Swaps in a nanobody against an archaeal PemK/MazF family toxin, and what each did at the interface

Target, a type II toxin-antitoxin system PemK/MazF family toxin from an archaeon (possibly one domain of it): MGVFKEGDIVIGKVSFADSHIFKIRPTLIIVERFTSNDFVVLYITKTSYSDEYSIPIYANDIETGHIKYIPSYVRVNKPHILPRNKLYNKVAELKEEKMKQITEVWEKYRE
Starting binder, a 119-residue nanobody (VHH): EVQLVESGGGVVQPGGSLRLSCAASGSTFGMILMAWYRQAPGKQRELVALITSGGRTDSADSVKGRFTISRVNAKDTVYLQMNSLRPEDTALYYCYMIQQTSRGYDDYWGQGTLVTVSS

Predicted structure:
Amino acid sequence: MGVFKEGDIVIGKVSFADSHIFKIRPTLIIVERFTSNDFVVLYITKTSYSDEYSIPIYANDIETGHIKYIPSYVRVNKPHILPRNKLYNKVAELKEEKMKQITEVWEKYRE
Amino acid sequence: EVQLVESGGGVVQPGGSLRLSCAASGSTFGMILMAWYRQAPGKQRELVALITSGGRTDSADSVKGRFTISRVNAKDTVYLQMNSLRPEDTALYYCYMIQQTSRGYDDYWGQGTLVTVSS
Repeated sequence: MGVFKEGDIVIGKVSFADSHIFKIRPTLIIVERFTSNDFVVLYITKTSYSDEYSIPIYANDIETGHIKYIPSYVRVNKPHILPRNKLYNKVAELKEEKMKQITEVWEKYRE
Repeated sequence: EVQLVESGGGVVQPGGSLRLSCAASGSTFGMILMAWYRQAPGKQRELVALITSGGRTDSADSVKGRFTISRVNAKDTVYLQMNSLRPEDTALYYCYMIQQTSRGYDDYWGQGTLVTVSS
């Protein structure tokens, strides 16, 4: 198991609000928070929603590794804070150019 | 390629215990974790407990202290020990595995084993 960093796609345990249901999903690490020793992650889904919050990830956006569905979609309006012990394995890493795109969109919506 | 076969389900009284087993057949190379999910009628499937390839475990709050997941590495078998069972634990219990592959990752589901908690 390696050290996780911003831009990594990591299998994690994610909860959905008000449902108390947890699922194991790929997540994109957007911010490593050193002081609190956790990560801000964005939800990744195979489903394209009819809204403005989905950013597609294509094969050419991946620096290393692989993801199961191409395209997959990053949900910029679905941030989660996960401690390291809820992140399990890195499966892919996005290219720096794609991370810049995602980060800029996320910053716009987090206000 | 990987098949998961659950066993150990049954009918038990409240406060009772059951032990579920999940045997993986086929290649488990690259296994990230194995887990138990459950689904009660009319409800969404929910994660119950997981165990990583390194042996680290986690479980849903609703079962903490009552359910224990464990693994026998030599046989690629995962167990769910369920103690102090309650009627709300009644569900179809599914084994799940996620495996890293050269083409990304794959996941596999068992067919489920039924647990009924009633007097």

Residues are counted straight along each chain as shown, not by an antibody numbering scheme. The target site combined strand residues (I11, K13, I21, F22, I24, Y88, N89, V91) with loop residues (M1, H66, I67, K68, N85, K86, L87). That gave the binder a greasy patch around I11, I24 and Y88, with positive lysines at its edges. In the starting model, the binder's I32 and L33 (CDR1) and L50 and T52 (CDR2) sat on or beside that patch. D58 (CDR2) made salt bridges with the target's K13 and K86, and D107 (CDR3) made one with K68. Y105 (CDR3) covered I11, P26, K68 and V91.

All structures and binding outcomes here are computed predictions, not laboratory results. Each mutant was compared with the baseline, meaning the best design up to that point.

1. The first mutant carried L50Y, in CDR2. The old leucine lay against the target's Y88. For binding to the target, the swap was predicted to be harmful, so L50 stayed. The model gave no reliable placement for Y50, so its contacts can't be read. A likely reason is that tyrosine is bulkier and more polar than the leucine that had been resting on that ring.

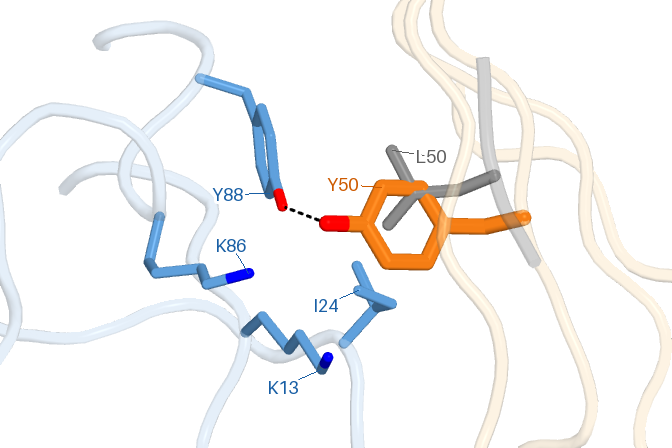
L50Y in close-up, with the old side chain in gray, the new one in orange and target residues K13, I24, K86 and Y88 in blue. In every panel, a dashed line is a polar contact in that particular model; some don't hold up in repeat predictions, and the text doesn't count them.

2. Next came Y105S, in CDR3. Y105 was a broad contact, touching the target's I11, P26, K68 and V91. The Y105S variant showed poorer predicted binding, and the baseline was unchanged. S105 made only slight contact with K68, and two neighboring contacts went too: I98 against I11, and the Q100 side chain's H-bond to the backbone of K90. Serine is probably just too small to replace what the tyrosine covered.

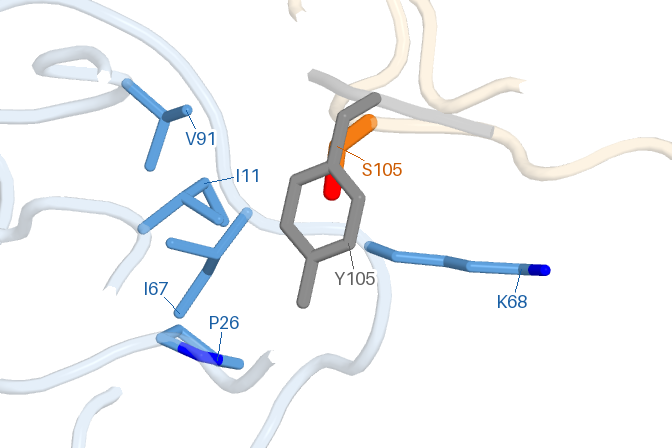
Y105S in close-up, with target residues I11, P26, I67, K68 and V91.

3. This mutant had S59Y, at the end of CDR2. S59 had only a faint contact with the target's K13. Introducing the swap was predicted to keep the binder's affinity about where it was, and it was not carried forward. Y59 touched K13 just as faintly, although a backbone-to-backbone H-bond appeared between the binder's L47 and the target's F22. The added ring seems to have found little to hold, which would fit a neutral result.

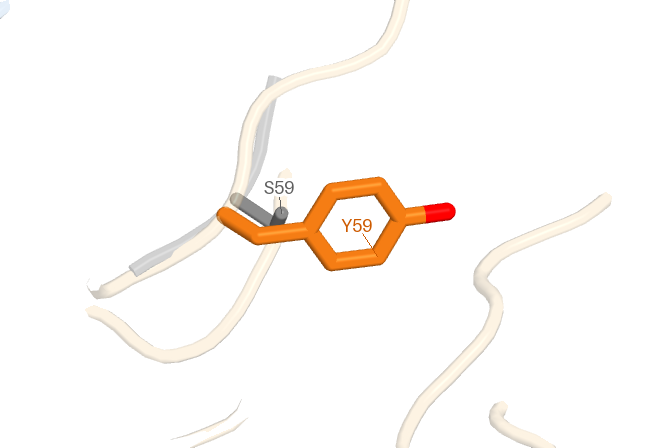
S59Y in close-up, where no target residue is close enough to be drawn.

4. The fourth mutant was R56W, in CDR2. R56 lay along the target's Y88. With W56 in place, the binder plausibly bound the target worse, according to the prediction, and R56 was kept. The tryptophan had no dependable position in the model, so there are no new contacts to compare. The swap did remove a positive charge and add a large, rigid ring system, and either could have hurt.

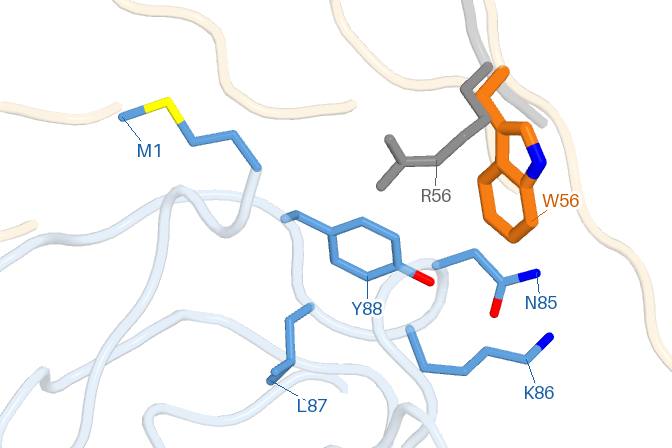
R56W in close-up, with target residues M1, N85, K86, L87 and Y88.

5. S102Q changed a CDR3 residue whose own backbone made an H-bond to the target's H66. Once assessed, the mutant was predicted to perform like the baseline, which stayed as it was. Q102 made the same backbone H-bond. That is a useful general point: when a residue contributes through its backbone, changing its side chain may matter little.

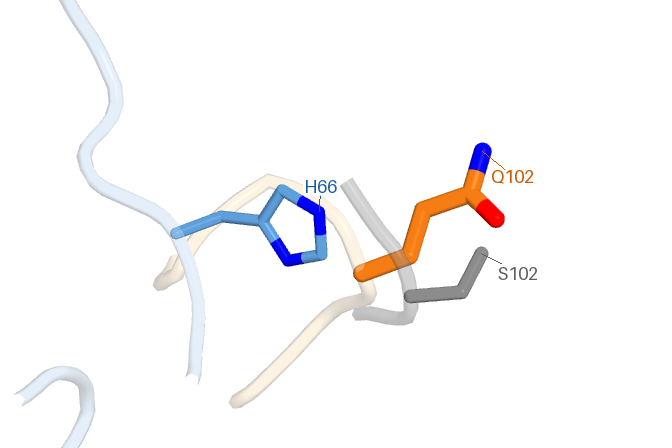
S102Q in close-up, with target residue H66.

6. Three swaps were made together here: T52S and S53Q in CDR2, and Q100N in CDR3. T52 touched the target's Y88, S53 had no lasting contact, and the Q100 side chain made an H-bond to the backbone of K90. For binding to the target, the trio was predicted to be beneficial, and all three swaps were carried into the baseline. S52 still touched Y88, Q53 still had no lasting contact, and N100 now sat against V91. Nearby, D106 moved onto K68, while Y105's contact and D107's salt bridge with that lysine were lost. With three changes at once, the gain can't be assigned to any one of them.

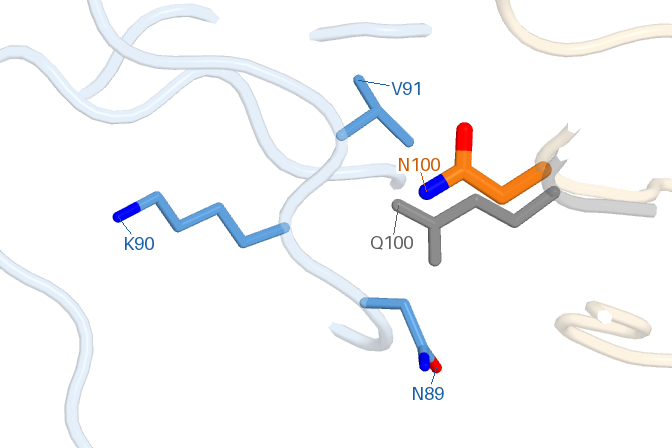
Q100N in close-up, with target residues N89, K90 and V91.

7. A35F put a large aromatic residue at the end of CDR1. The small A35 had only grazed the target's I24. The A35F variant showed much poorer predicted binding, and alanine stayed. No trustworthy placement came out for F35. The likeliest explanation is size: there may be no room for a phenylalanine where an alanine had fitted.

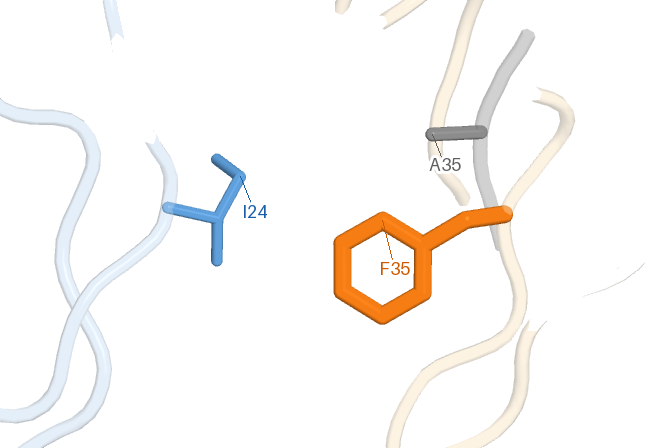
A35F in close-up, with target residue I24.

8. Y105L returned to CDR3. In the updated baseline, Y105 touched the target's I11 and P26. Introducing leucine was predicted to lower the binder's affinity, so the tyrosine remained. L105 kept I11 but lost P26, and two neighbors lost ground as well: Y96 came off I24, and I98 came off I11. A greasy side chain alone apparently didn't make up for the tyrosine's larger, partly polar one.

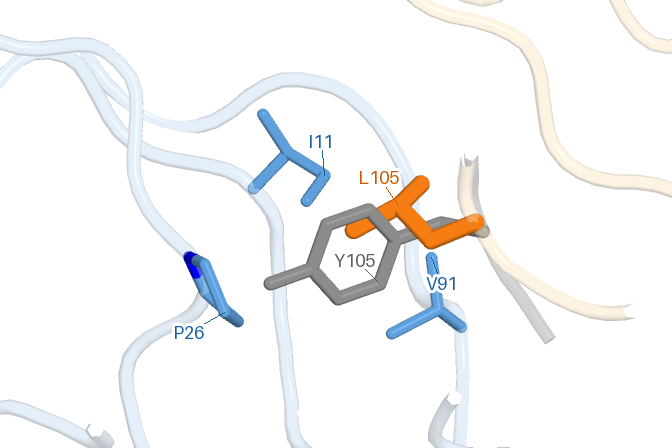
Y105L in close-up, with target residues I11, P26 and V91.

9. L50H was the next mutant, at the CDR2 leucine resting on the target's Y88. With H50 in place, the binder plausibly bound far worse, by prediction, and L50 was retained. The model could not settle the histidine's position. Histidine is more polar than leucine, so it was probably a poor match for a spot that had been filled by a purely nonpolar side chain.

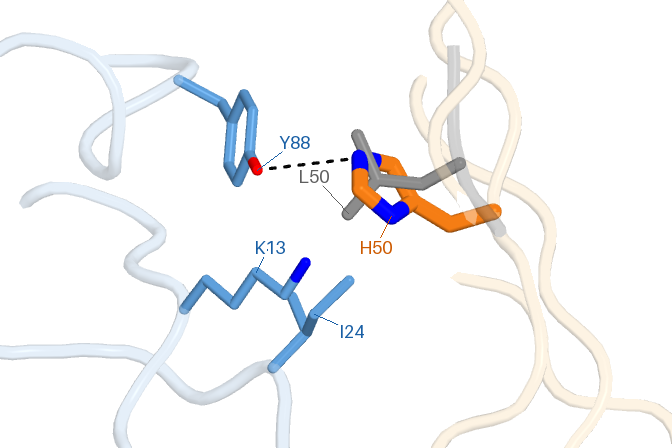
L50H in close-up, with target residues K13, I24 and Y88.

10. I32V trimmed a CDR1 side chain by one carbon. I32 touched the target's I11 and N89. When assessed, the mutant was predicted to underperform the baseline, and I32 stayed. V32 still touched both residues. Around it, I98 gained contact with I24 while Y96 lost it. Those contacts don't really explain the drop, though the slightly smaller side chain may have filled the space less well.

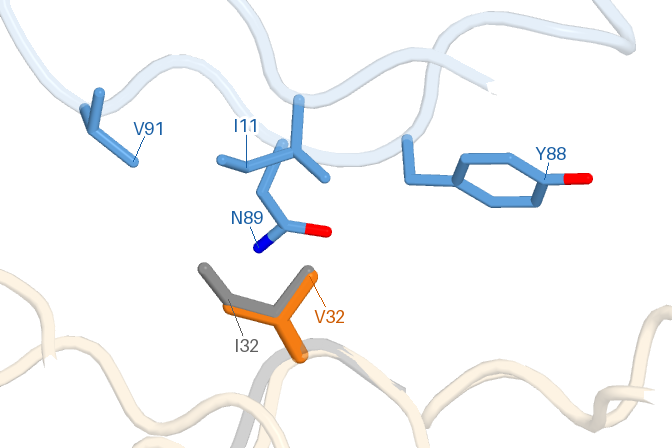
I32V in close-up, with target residues I11, Y88, N89 and V91.

11. L50N tested a polar amide in place of the leucine that touched the target's Y88. For binding to the target, the swap was predicted to be strongly harmful, and the baseline held. N50 had no reliable placement either. Asparagine is smaller and much more polar than leucine, so losing nonpolar contact is the plausible cause.

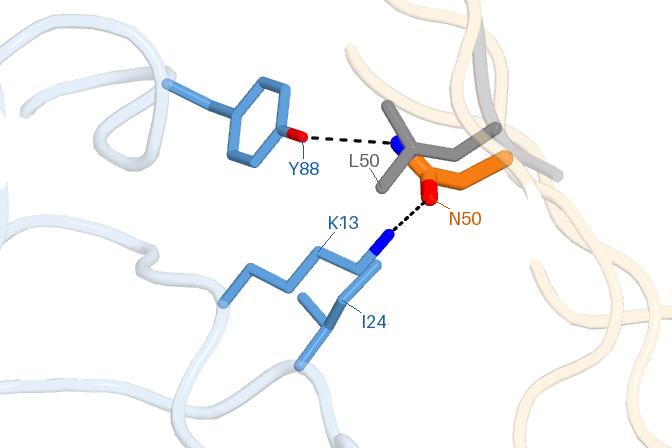
L50N in close-up, with target residues K13, I24 and Y88.

12. This mutant combined L50F in CDR2 with N100L and D106I in CDR3. L50 touched the target's Y88, N100 lay against V91, and D106 both touched K68 and formed a salt bridge with it. The triple variant showed much poorer predicted binding, and none of it was kept. None of the three new side chains was placed with any certainty. D106I removed a negative charge facing a lysine, which may have contributed, but the swaps were not separated.

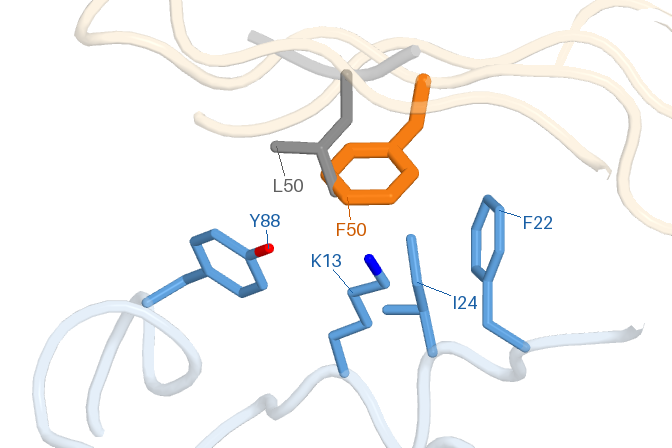
L50F in close-up, with target residues K13, F22, I24 and Y88.

13. Three CDR2 swaps came together: S52G, D58W and S59D. S52 touched the target's Y88, D58 touched K13 and made salt bridges with K13 and K86, and S59 was only marginally in contact with K13. Introducing the set was predicted to lower affinity by a large margin, and the baseline was unchanged. The new side chains could not be placed reliably. Losing the negative charge of D58 beside two lysines is a reasonable suspect, but this mutant can't prove it.

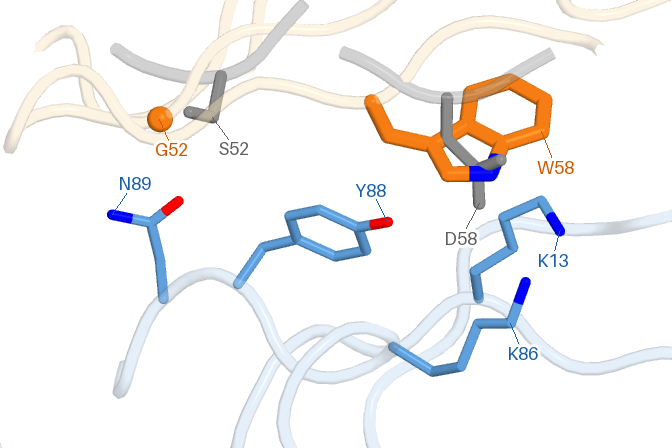
D58W and S52G in close-up, with target residues K13, K86, Y88 and N89.

14. Y105Q put a flexible polar side chain at the CDR3 position where tyrosine touched the target's I11 and P26. With Q105 in place, the binder plausibly bound better, by prediction, and the swap joined the baseline. The Q105 side chain made an H-bond to the backbone of H66 and also lay against V91. R56 gained an H-bond to the backbone of N85, and I98 shifted from I11 to I24, though D106 lost its packing on K68. Glutamine probably helped by being both long enough to reach and polar enough to bond, which serine and leucine each were not.

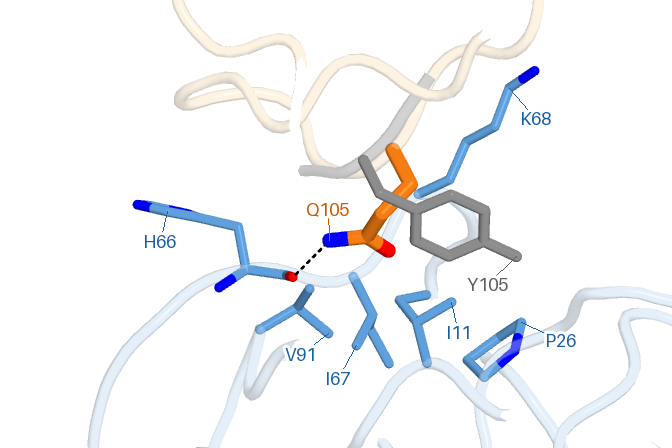
Y105Q in close-up, with target residues I11, P26, H66, I67, K68 and V91.

15. I32V was tried again, now on the Q105 background, where I32 touched the target's N89. Once assessed, this mutant was predicted to perform like the baseline, and isoleucine was kept. V32 touched I11 and N89. Q105 gained an H-bond to the backbone of K68, while R56 lost its H-bond to N85 and Y96 lost I24. The gains and losses may have roughly canceled out.

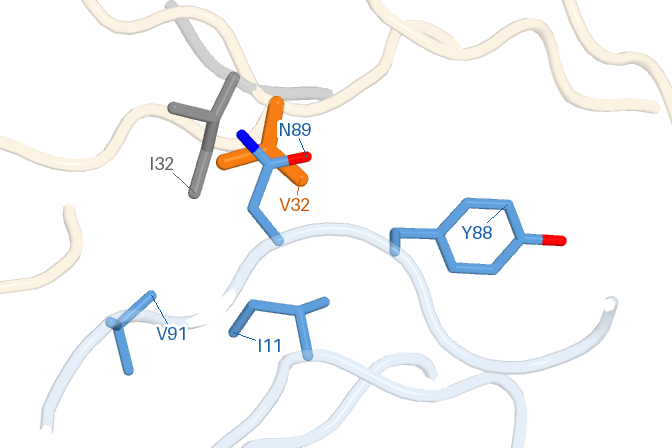
I32V on the Q105 background in close-up, with target residues I11, Y88, N89 and V91.

16. I32L kept the size and greasiness of the CDR1 side chain that touched the target's N89 but changed its shape. For binding to the target, the swap was predicted to be harmful, and I32 stayed. L32 still touched N89 and even gained a backbone H-bond to it, so the contacts don't account for the loss.

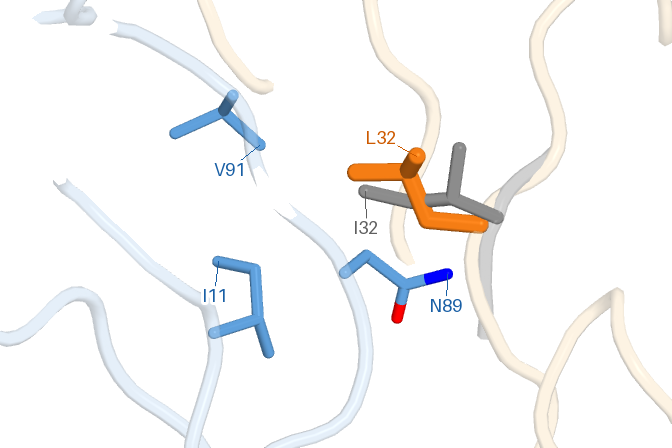
I32L in close-up, with target residues I11, N89 and V91.

17. G104H gave a side chain to a CDR3 glycine that lightly brushed the target's H66, I67 and K68. The G104H variant showed essentially unchanged predicted binding, and glycine was retained. H104 brushed only H66. Y37 gained an H-bond to the backbone of I24, L47 gained F22, and I98 moved from I24 to I11, but S52 lost Y88 and Q105 lost its H-bond to H66. As with the second I32V mutant, the exchanges may have balanced.

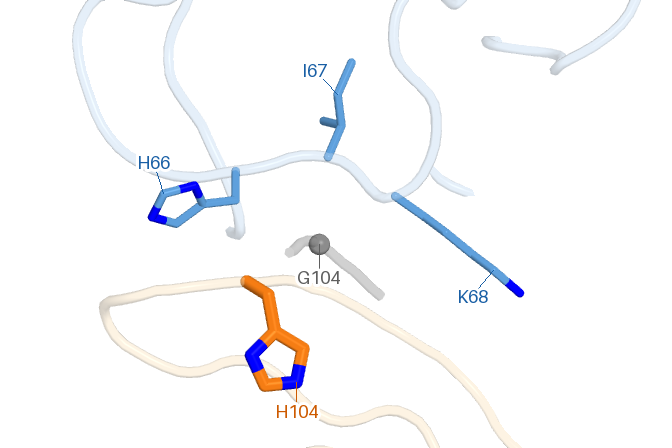
G104H in close-up, with target residues H66, I67 and K68.

18. L33I swapped one nonpolar CDR1 side chain for another of the same size. L33 touched the target's I24 and Y88. Introducing isoleucine was predicted to raise the binder's affinity, and the swap was carried forward. I33 kept both contacts and added I11. The branched side chain probably suited this greasy patch a little better.

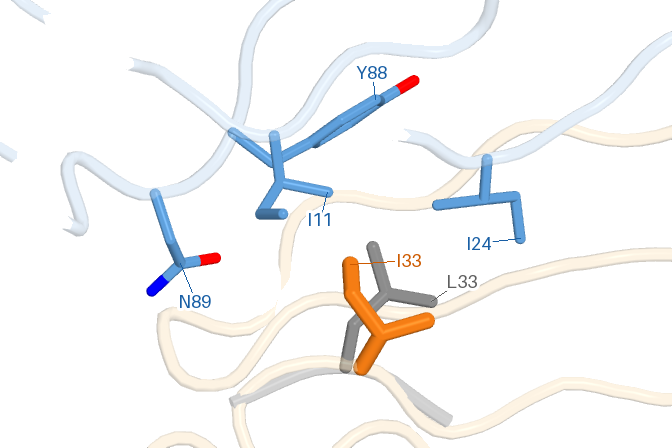
L33I in close-up, with target residues I11, I24, Y88 and N89.

That last mutant was the best overall, predicted to bind far better than the start. It carried L33I, T52S, S53Q, Q100N and Y105Q.

Final binder: EVQLVESGGGVVQPGGSLRLSCAASGSTFGMIIMAWYRQAPGKQRELVALISQGGRTDSADSVKGRFTISRVNAKDTVYLQMNSLRPEDTALYYCYMIQNTSRGQDDYWGQGTLVTVSS

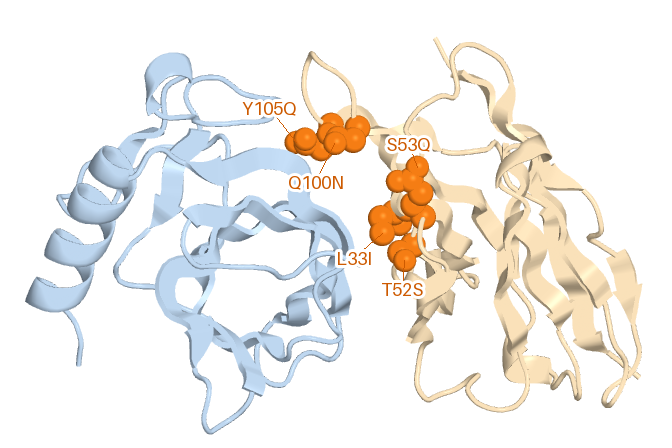
The whole final complex, with the target in pale blue, the binder in pale orange and the side chains that differ from the start as orange spheres.

So what does this target want from a binder? The predictions favor a nonpolar center over I11, I24 and Y88. Position 50 should stay leucine: tyrosine, histidine and asparagine each lost there, and phenylalanine lost as part of a trio. Position 33 favored isoleucine over leucine. Isoleucine was also the safest choice at 32, since leucine lost and valine was worse on one background and neutral on another. Position 35 should stay small.

Around that center, the predictions favor polar and charged side chains. Position 105 did best with glutamine, which could bond to the target's backbone, while serine and leucine fell short of the tyrosine they replaced. R56 was worth keeping over tryptophan, and in the final model its side chain made H-bonds to the backbone of N85 and L87. Acidic residues at 58 and 106 faced lysines K13, K86 and K68, so keeping them is sensible, though they were only ever changed alongside other residues. S52 and N100 came in with a winning trio, so their individual value is unproven.

Positions 59, 102 and 104 tolerated the single swaps tried and offered little gain. The main things to avoid are polar replacements at 50, added bulk at 35, and giving up negative charge next to the target's lysines, with that last point the least certain.